The target is large ribosomal subunit protein uL30 from Candidatus Altarchaeales, or possibly one domain of it: MKIAVVRVRGTINVDGRIKTTLDLLKIKYKNNCNVVELDDTYKGMINKVNSYVTYGPIDKETFKAMLLSRGEILSQNEKKDTRVEKINDETIKSLNPKFNSVDEFVGAFFENKAKLSDINFKLPFRLTPPTKGFERKGIKIPYTQGGALGNRKIAINDLLKRMI

The starting design is a 92-residue minibinder: GIRRTLRRIKRLIRRLKRDIGASDNEVIMNIMTRTIRKSRRGTTTNRRIRRRIRRVTNLINYIDKTKKLSRRGKRIVRRIKRLARRVLRLAQ

Backbone model:
Amino acid sequence: MKIAVVRVRGTINVDGRIKTTLDLLKIKYKNNCNVVELDDTYKGMINKVNSYVTYGPIDKETFKAMLLSRGEILSQNEKKDTRVEKINDETIKSLNPKFNSVDEFVGAFFENKAKLSDINFKLPFRLTPPTKGFERKGIKIPYTQGGALGNRKIAINDLLKRMI
Amino acid sequence: GIRRTLRRIKRLIRRLKRDIGASDNEVIMNIMTRTIRKSRRGTTTNRRIRRRIRRVTNLINYIDKTKKLSRRGKRIVRRIKRLARRVLRLAQ
Repeated sequence: MKIAVVRVRGTINVDGRIKTTLDLLKIKYKNNCNVVELDDTYKGMINKVNSYVTYGPIDKETFKAMLLSRGEILSQNEKKDTRVEKINDETIKSLNPKFNSVDEFVGAFFENKAKLSDINFKLPFRLTPPTKGFERKGIKIPYTQGGALGNRKIAINDLLKRMI
Repeated sequence: GIRRTLRRIKRLIRRLKRDIGASDNEVIMNIMTRTIRKSRRGTTTNRRIRRRIRRVTNLINYIDKTKKLSRRGKRIVRRIKRLARRVLRLAQ
């Protein structure tokens, strides 16, 4: 199951273990997002940082939109300089000819037959603050209580669409 | 100017909803709404406007390539692309 984890709060005066866990999740800054295959290790990591993130199962449609809008890949030009490029069918094929399109990569990714590293993806997704903001009670209150934090289940997809 | 052209793009994207589906439409509409709001408030740069319009164009191009749009939908997409190019020129 693919989980999107979105960094909601900053880390001023935060426990070093929490900061280390956020770095391991590749969400060093506010509005960074990573997408992981949920396992026991990631469950533990997410639980440790639960007061700083919001998360839930991401669907293919939202992931594809996020790739096309916010995704960045590293490539080399003819002069061997590393460049940051946008994701589209052409750049994916150029980096990994195993994939002929964004749709093909997304399908393989959700089947665990591909990783973001297979296309030299530049982690994390750097998202914008959400259009119309986070939930009414703010970024320090759990989602179940009207705030922004923690497990929001499939509602993560609606949030991400406002951050792309 | 830039803001008038952005508003025209947003109106055309709204008209495209039934051609591209609610989910894709919502994503693109959010980008346009954010861009127009920041332009109106003077809290964005021409570089950022160009970046956002390129994101919209990338999404529109992918949809145009992968979905079988009606004649109406293709006409709207062409108009959006023309106005996007105008924004890029005006925001240099």

The site spans target helices and loops, with a central patch formed by Ala65, Leu68, Ser69 and Ile164, and charged residues that include Glu61, Lys64, Arg70, Asp89, Asp103 and Lys161. The binder meets it with helix 2, the loop preceding it, and helix 3. All structures and binding effects described here are computed rather than measured. Each design derives from the best one so far, called the parent.

## S23T/V56T

Binder Ser23, in the loop, hydrogen-bonds to target Glu61 and Lys161, while Val56 in helix 3 has no steady contact. As a result of S23T/V56T, predicted affinity is lost. The variant has no reliable pose, so neither substitution can be singled out, and the starting design remains the parent.

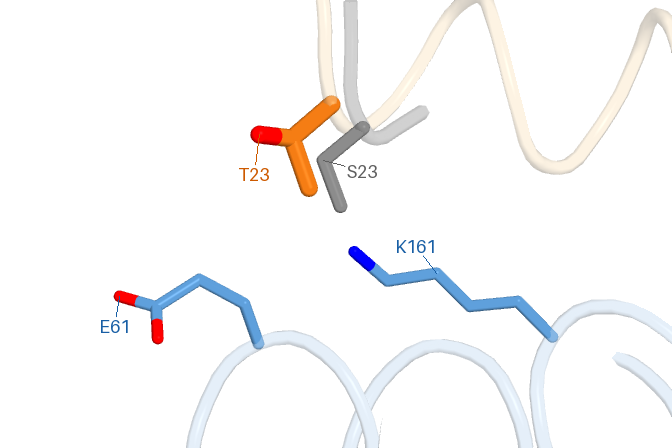
S23T beside target Glu61 and Lys161, with the old side chain gray, the new one orange and target residues blue. In every panel, a dashed line is a polar contact in that particular model; only those that persist from model to model count as bonds in the text.

## I31Y/Y62H

Binder Ile31 in helix 2 rests on target Ile164. Tyr62 in helix 3 lies against target Lys64, Leu68, Asp89 and Val102 and hydrogen-bonds to Asp103. The I31Y/Y62H variant, set against the parent, is a weaker predicted binder. Its placement is uncertain, but tyrosine may crowd position 31, or histidine may cover too little surface at 62.

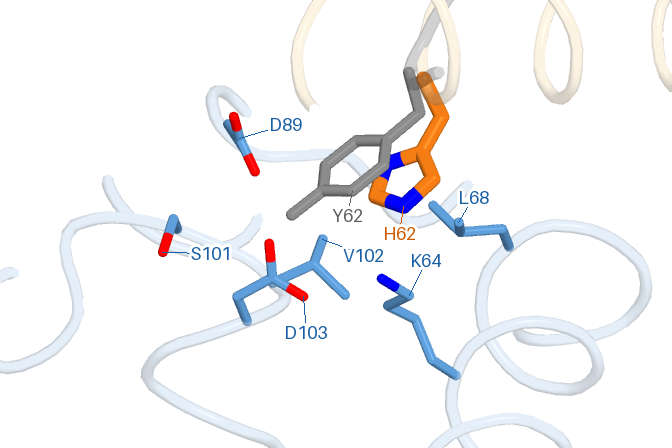
Y62H overlaid on the parent's pose, among target Lys64, Leu68, Asp89, Val102 and Asp103.

## D24G

Asp24 in the binder's loop sits near the like charge of target Glu61. The binder bearing D24G is expected to stick worse than the parent. No dependable pose emerges; glycine may loosen the loop enough to outweigh any relief of repulsion.

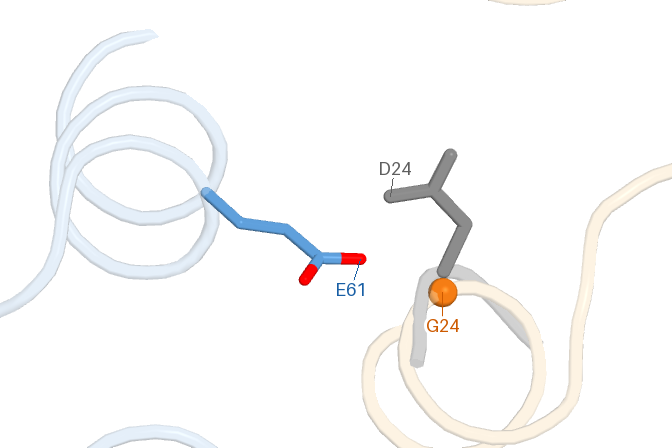
D24G overlaid on the parent's pose, near target Glu61.

## R55W/T66G

Binder Arg55 in helix 3 hydrogen-bonds to the backbone of target Ser69 and lies against Arg70, while binder Thr66, in a loop, grazes target Asp103. With R55W/T66G, computed affinity falls. The binding mode is unresolved, and either the loss of arginine's hydrogen bond or a more flexible loop could be responsible.

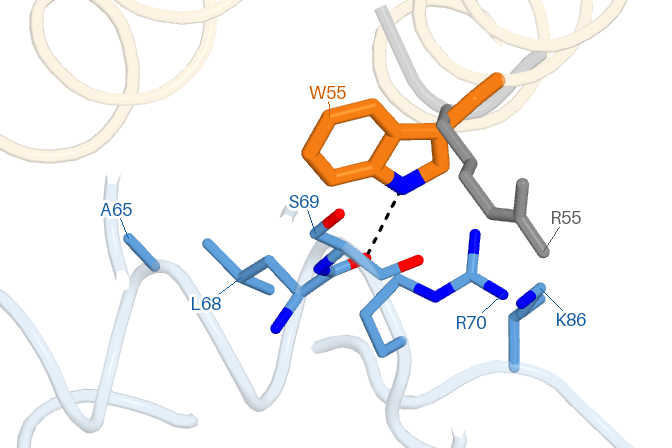
R55W with target Ala65, Leu68, Ser69, Arg70 and Lys86.

## I28V

Binder Ile28 in helix 2 makes no steady target contact. The I28V variant is a stronger predicted binder than the parent and replaces it. Val28 has no steady contact either, and binder Val27 and Asn30 lose their packing against target Ala65 and Arg162, respectively. The contacts do not explain the gain.

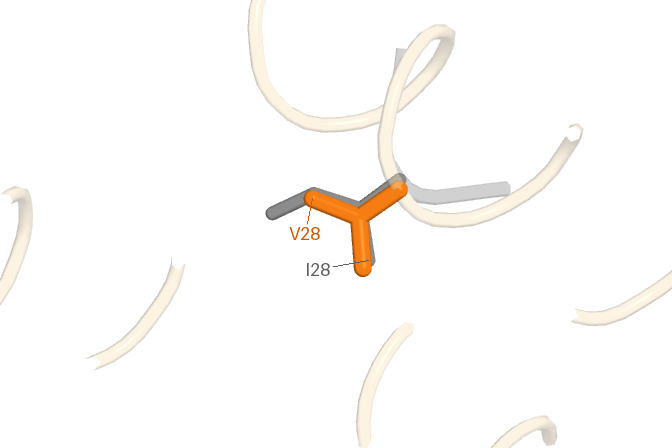
I28V, with no target residue near enough to be drawn.

## E26S/T66H

Binder Glu26 in helix 2 brushes target Lys161 and Arg162, as binder Thr66 does target Asp103. The binder bearing E26S/T66H is predicted to stick far better and becomes the parent.

Ser26 has no steady contact, but His66 hydrogen-bonds to target Asp89. Binder Ile31, Arg34 and Asn58 gain contacts with target Ser69, the Lys161 backbone and Lys86, respectively. Binder Ser23 loses its hydrogen bonds, and Asp24 no longer lies near target Glu61. Less negative charge around Glu61 may help, as may the new bonds, but the two substitutions are not separated.

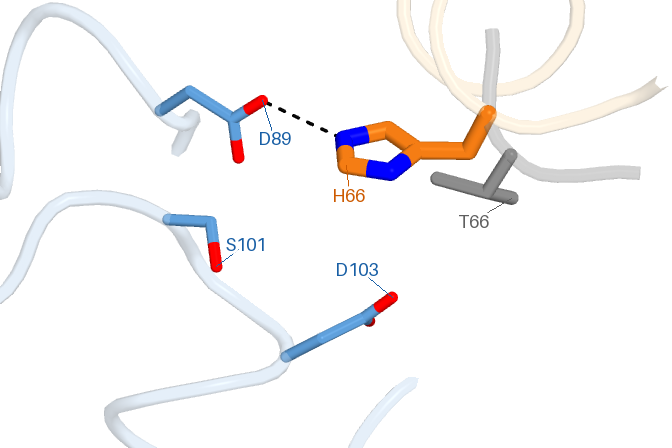
T66H with target Asp89, Ser101 and Asp103.

## I31V

Binder Ile31 now touches target Ser69 and Ile164. As a result of I31V, predicted affinity is essentially neither gained nor lost, and the parent stays. Val31 keeps only the Ile164 contact, a loss perhaps offset by new packing of binder Val28 against target Ala65 and binder Tyr62 against target Asp103.

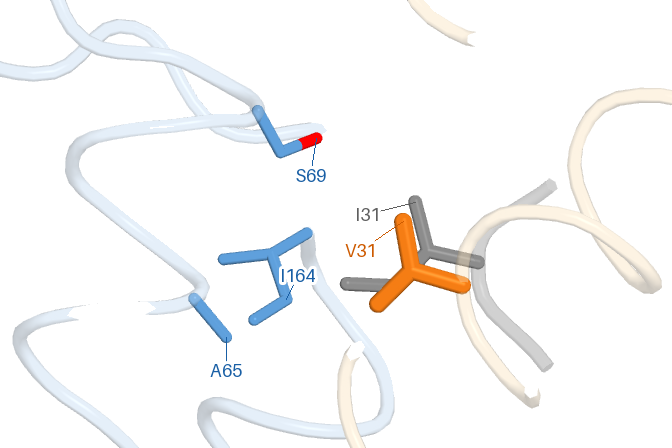
I31V with target Ala65, Ser69 and Ile164.

## R55N/H66T

Binder Arg55 bonds to the target's Ser69 backbone, and binder His66 to target Asp89. Compared with the parent, the R55N/H66T variant is a far weaker predicted binder. Asn55 bonds to target Lys86 instead, Thr66 only skims target Asp103, and binder Lys65 loses its salt bridge to target Asp89. Asparagine is probably too short to reach Ser69, though the looser hold on Asp89 may matter as much.

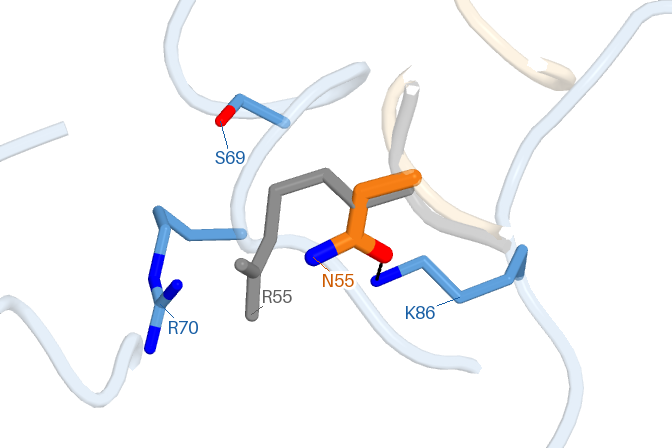
R55N with target Ser69, Arg70 and Lys86.

## R34K/K65R

Binder Arg34 in helix 2 hydrogen-bonds to the backbone of target Lys161. Lys65 in helix 3 lies against target Asp89 and forms salt bridges with it and Glu90. The binder bearing R34K/K65R is expected to hold less well than the parent. Arg65 keeps both bridges without the packing, while Lys34 makes only glancing contacts. Since both charges are conserved, side-chain shape and hydrogen-bond geometry appear to matter.

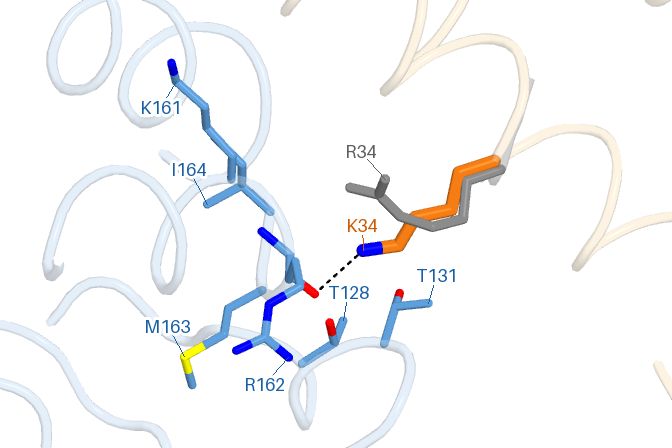
R34K with target Thr131, Lys161, Arg162 and Ile164.

## D24S

Binder Asp24 has no steady target contact in this parent. D24S leaves computed affinity about unchanged and is not carried forward. Ser24 lightly touches target Glu61, and the result suggests that this position does not need a charge.

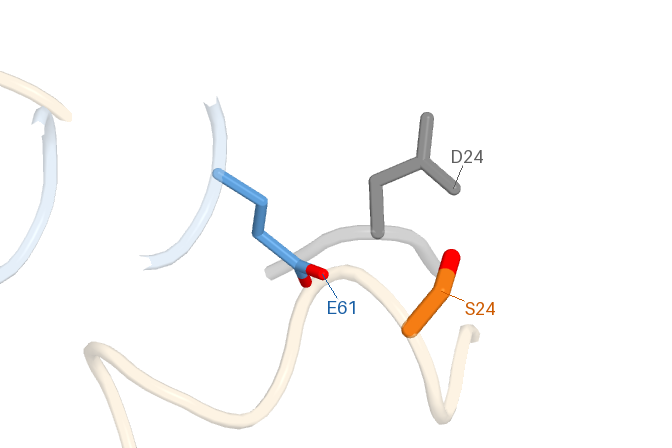
D24S near target Glu61.

## I31V/H66S

Binder Ile31 contacts target Ser69 and Ile164, and binder His66 bonds to target Asp89. The I31V/H66S variant is a stronger predicted binder and becomes the parent.

Val31 retains target Ile164, and Ser66 has no steady contact. Elsewhere, binder Asn25 bonds to target Lys64, and the backbones of binder Ser26 and Val27 bond to target Glu61. A carboxylate suits the free amide groups at the start of a helix, which may explain the gain. Because I31V alone is neutral, H66S appears to contribute, possibly only in combination with it, and the histidine's bond is dispensable here.

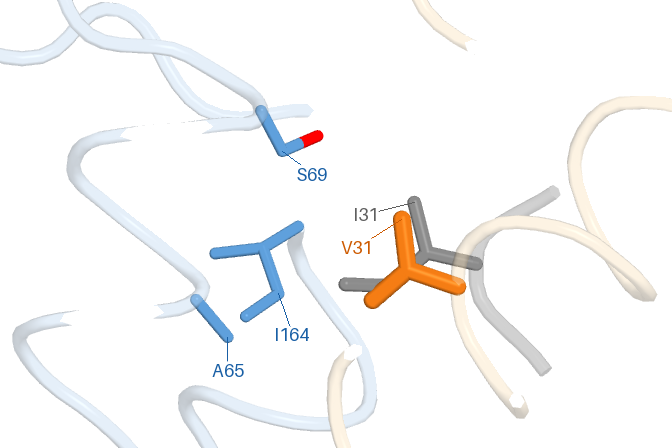
I31V beside target Ala65, Ser69 and Ile164.

## S26D

Binder Ser26 bonds to target Glu61 through both backbone and side chain. The binder bearing S26D is predicted to stick far worse than the parent. It cannot be placed reliably, but the likely cause is a negative charge replacing a hydrogen-bond donor directly beside Glu61.

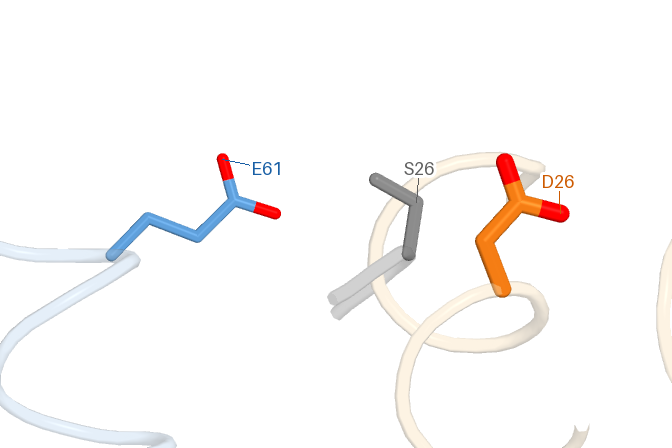
S26D overlaid on the parent's pose, near target Glu61.

## R34P/R55K

Binder Arg34 and Arg55 bond to the target backbone at Lys161 and Ser69, respectively. As a result of R34P/R55K, much predicted affinity is lost. No clear pose is found. Proline probably distorts helix 2, and lysine may not reproduce arginine's bond, but their shares are unknown.

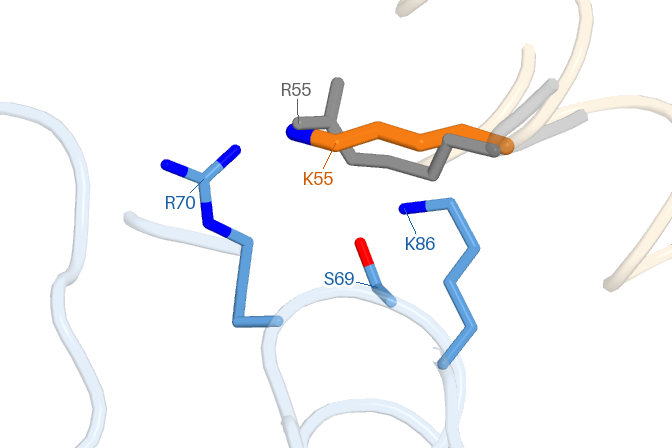
R55K overlaid on the parent's pose, with target Ser69, Arg70 and Lys86.

## D24L

Binder Asp24 now grazes target Glu61 and Lys64. The D24L variant, set against the parent, is a far weaker predicted binder. Its pose is uncertain. With serine tolerated and glycine unfavorable in earlier parents, the loop seems to prefer a small polar side chain, perhaps to hold its shape ahead of helix 2.

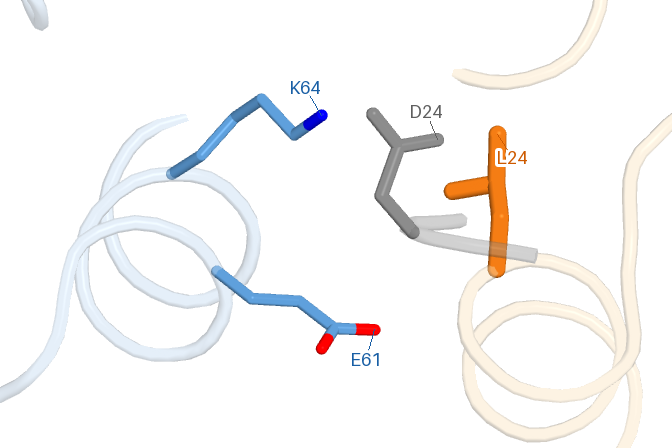
D24L overlaid on the parent's pose, near target Glu61 and Lys64.

## R34A/K65G

Binder Arg34 bonds to the target's Lys161 backbone, and binder Lys65 pairs with target Asp89 and Glu90. The binder bearing R34A/K65G is modelled as sticking worse than the parent. Neither new residue keeps a steady contact, so the cost plausibly comes from the missing polar interactions, though glycine may also weaken helix 3.

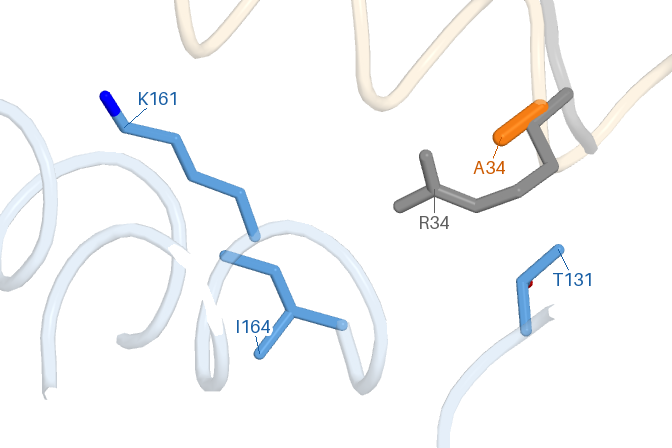
R34A with target Thr131, Lys161 and Ile164.

## V28L/K65L

Binder Val28 now rests against target Ala65, while binder Lys65 bridges to target Asp89 and Glu90. With V28L/K65L, predicted affinity drops sharply, and the parent is kept. There is no trustworthy pose to inspect, but leucine cannot form salt bridges at 65 and may be too bulky at 28.

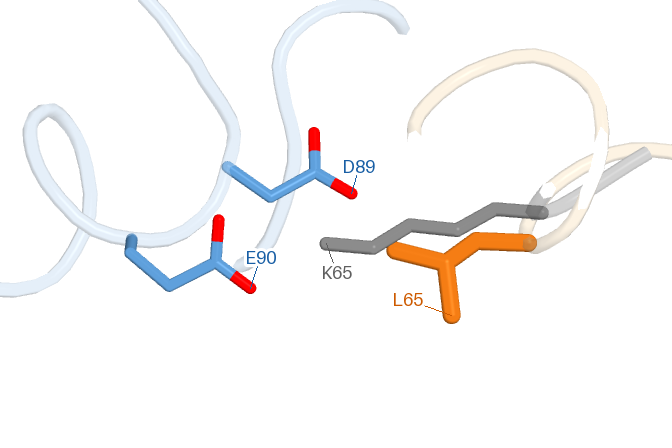
K65L overlaid on the parent's pose, with target Asp89 and Glu90.

## The resulting design

The best design carries E26S/I28V/I31V/T66S and is predicted, with a confidently modelled interface, to bind far better than the starting design: GIRRTLRRIKRLIRRLKRDIGASDNSVVMNVMTRTIRKSRRGTTTNRRIRRRIRRVTNLINYIDKSKKLSRRGKRIVRRIKRLARRVLRLAQ

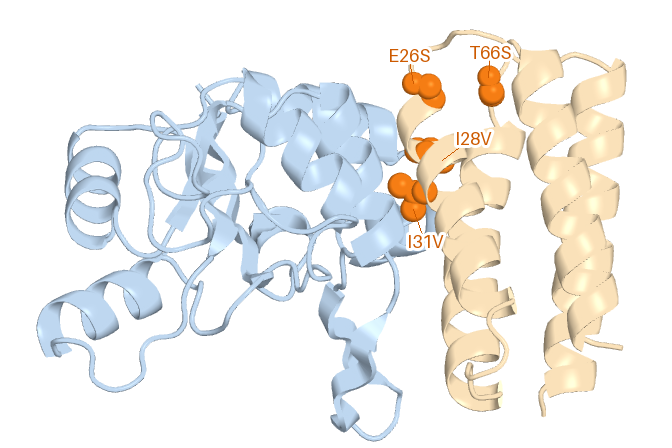
The final complex, with the target pale blue, the binder pale orange and side chains that differ from the start as orange spheres.

The predictions favor a binder that presents the start of helix 2 to target Glu61, with serine at 26, a small polar residue at 24, and Asn25 bonding to target Lys64. Compact hydrophobic residues at 27, 28 and 31 cover target Ala65 and Ile164. Arginines at 34 and 55 reach the target backbone, and a positive residue at 65 pairs with target Asp89 and Glu90, although these three positions are tested only in double substitutions. On helix 3, Asn58, Leu59 and Tyr62 add hydrogen bonds and packing around target Leu68; the first two are never varied.

The predictions disfavor aspartate at binder position 26 and glycine or leucine at 24. Less directly, they argue against larger residues at 28 and 31, proline within helix 2, and replacing the binder's Arg34, Arg55, Tyr62 or Lys65.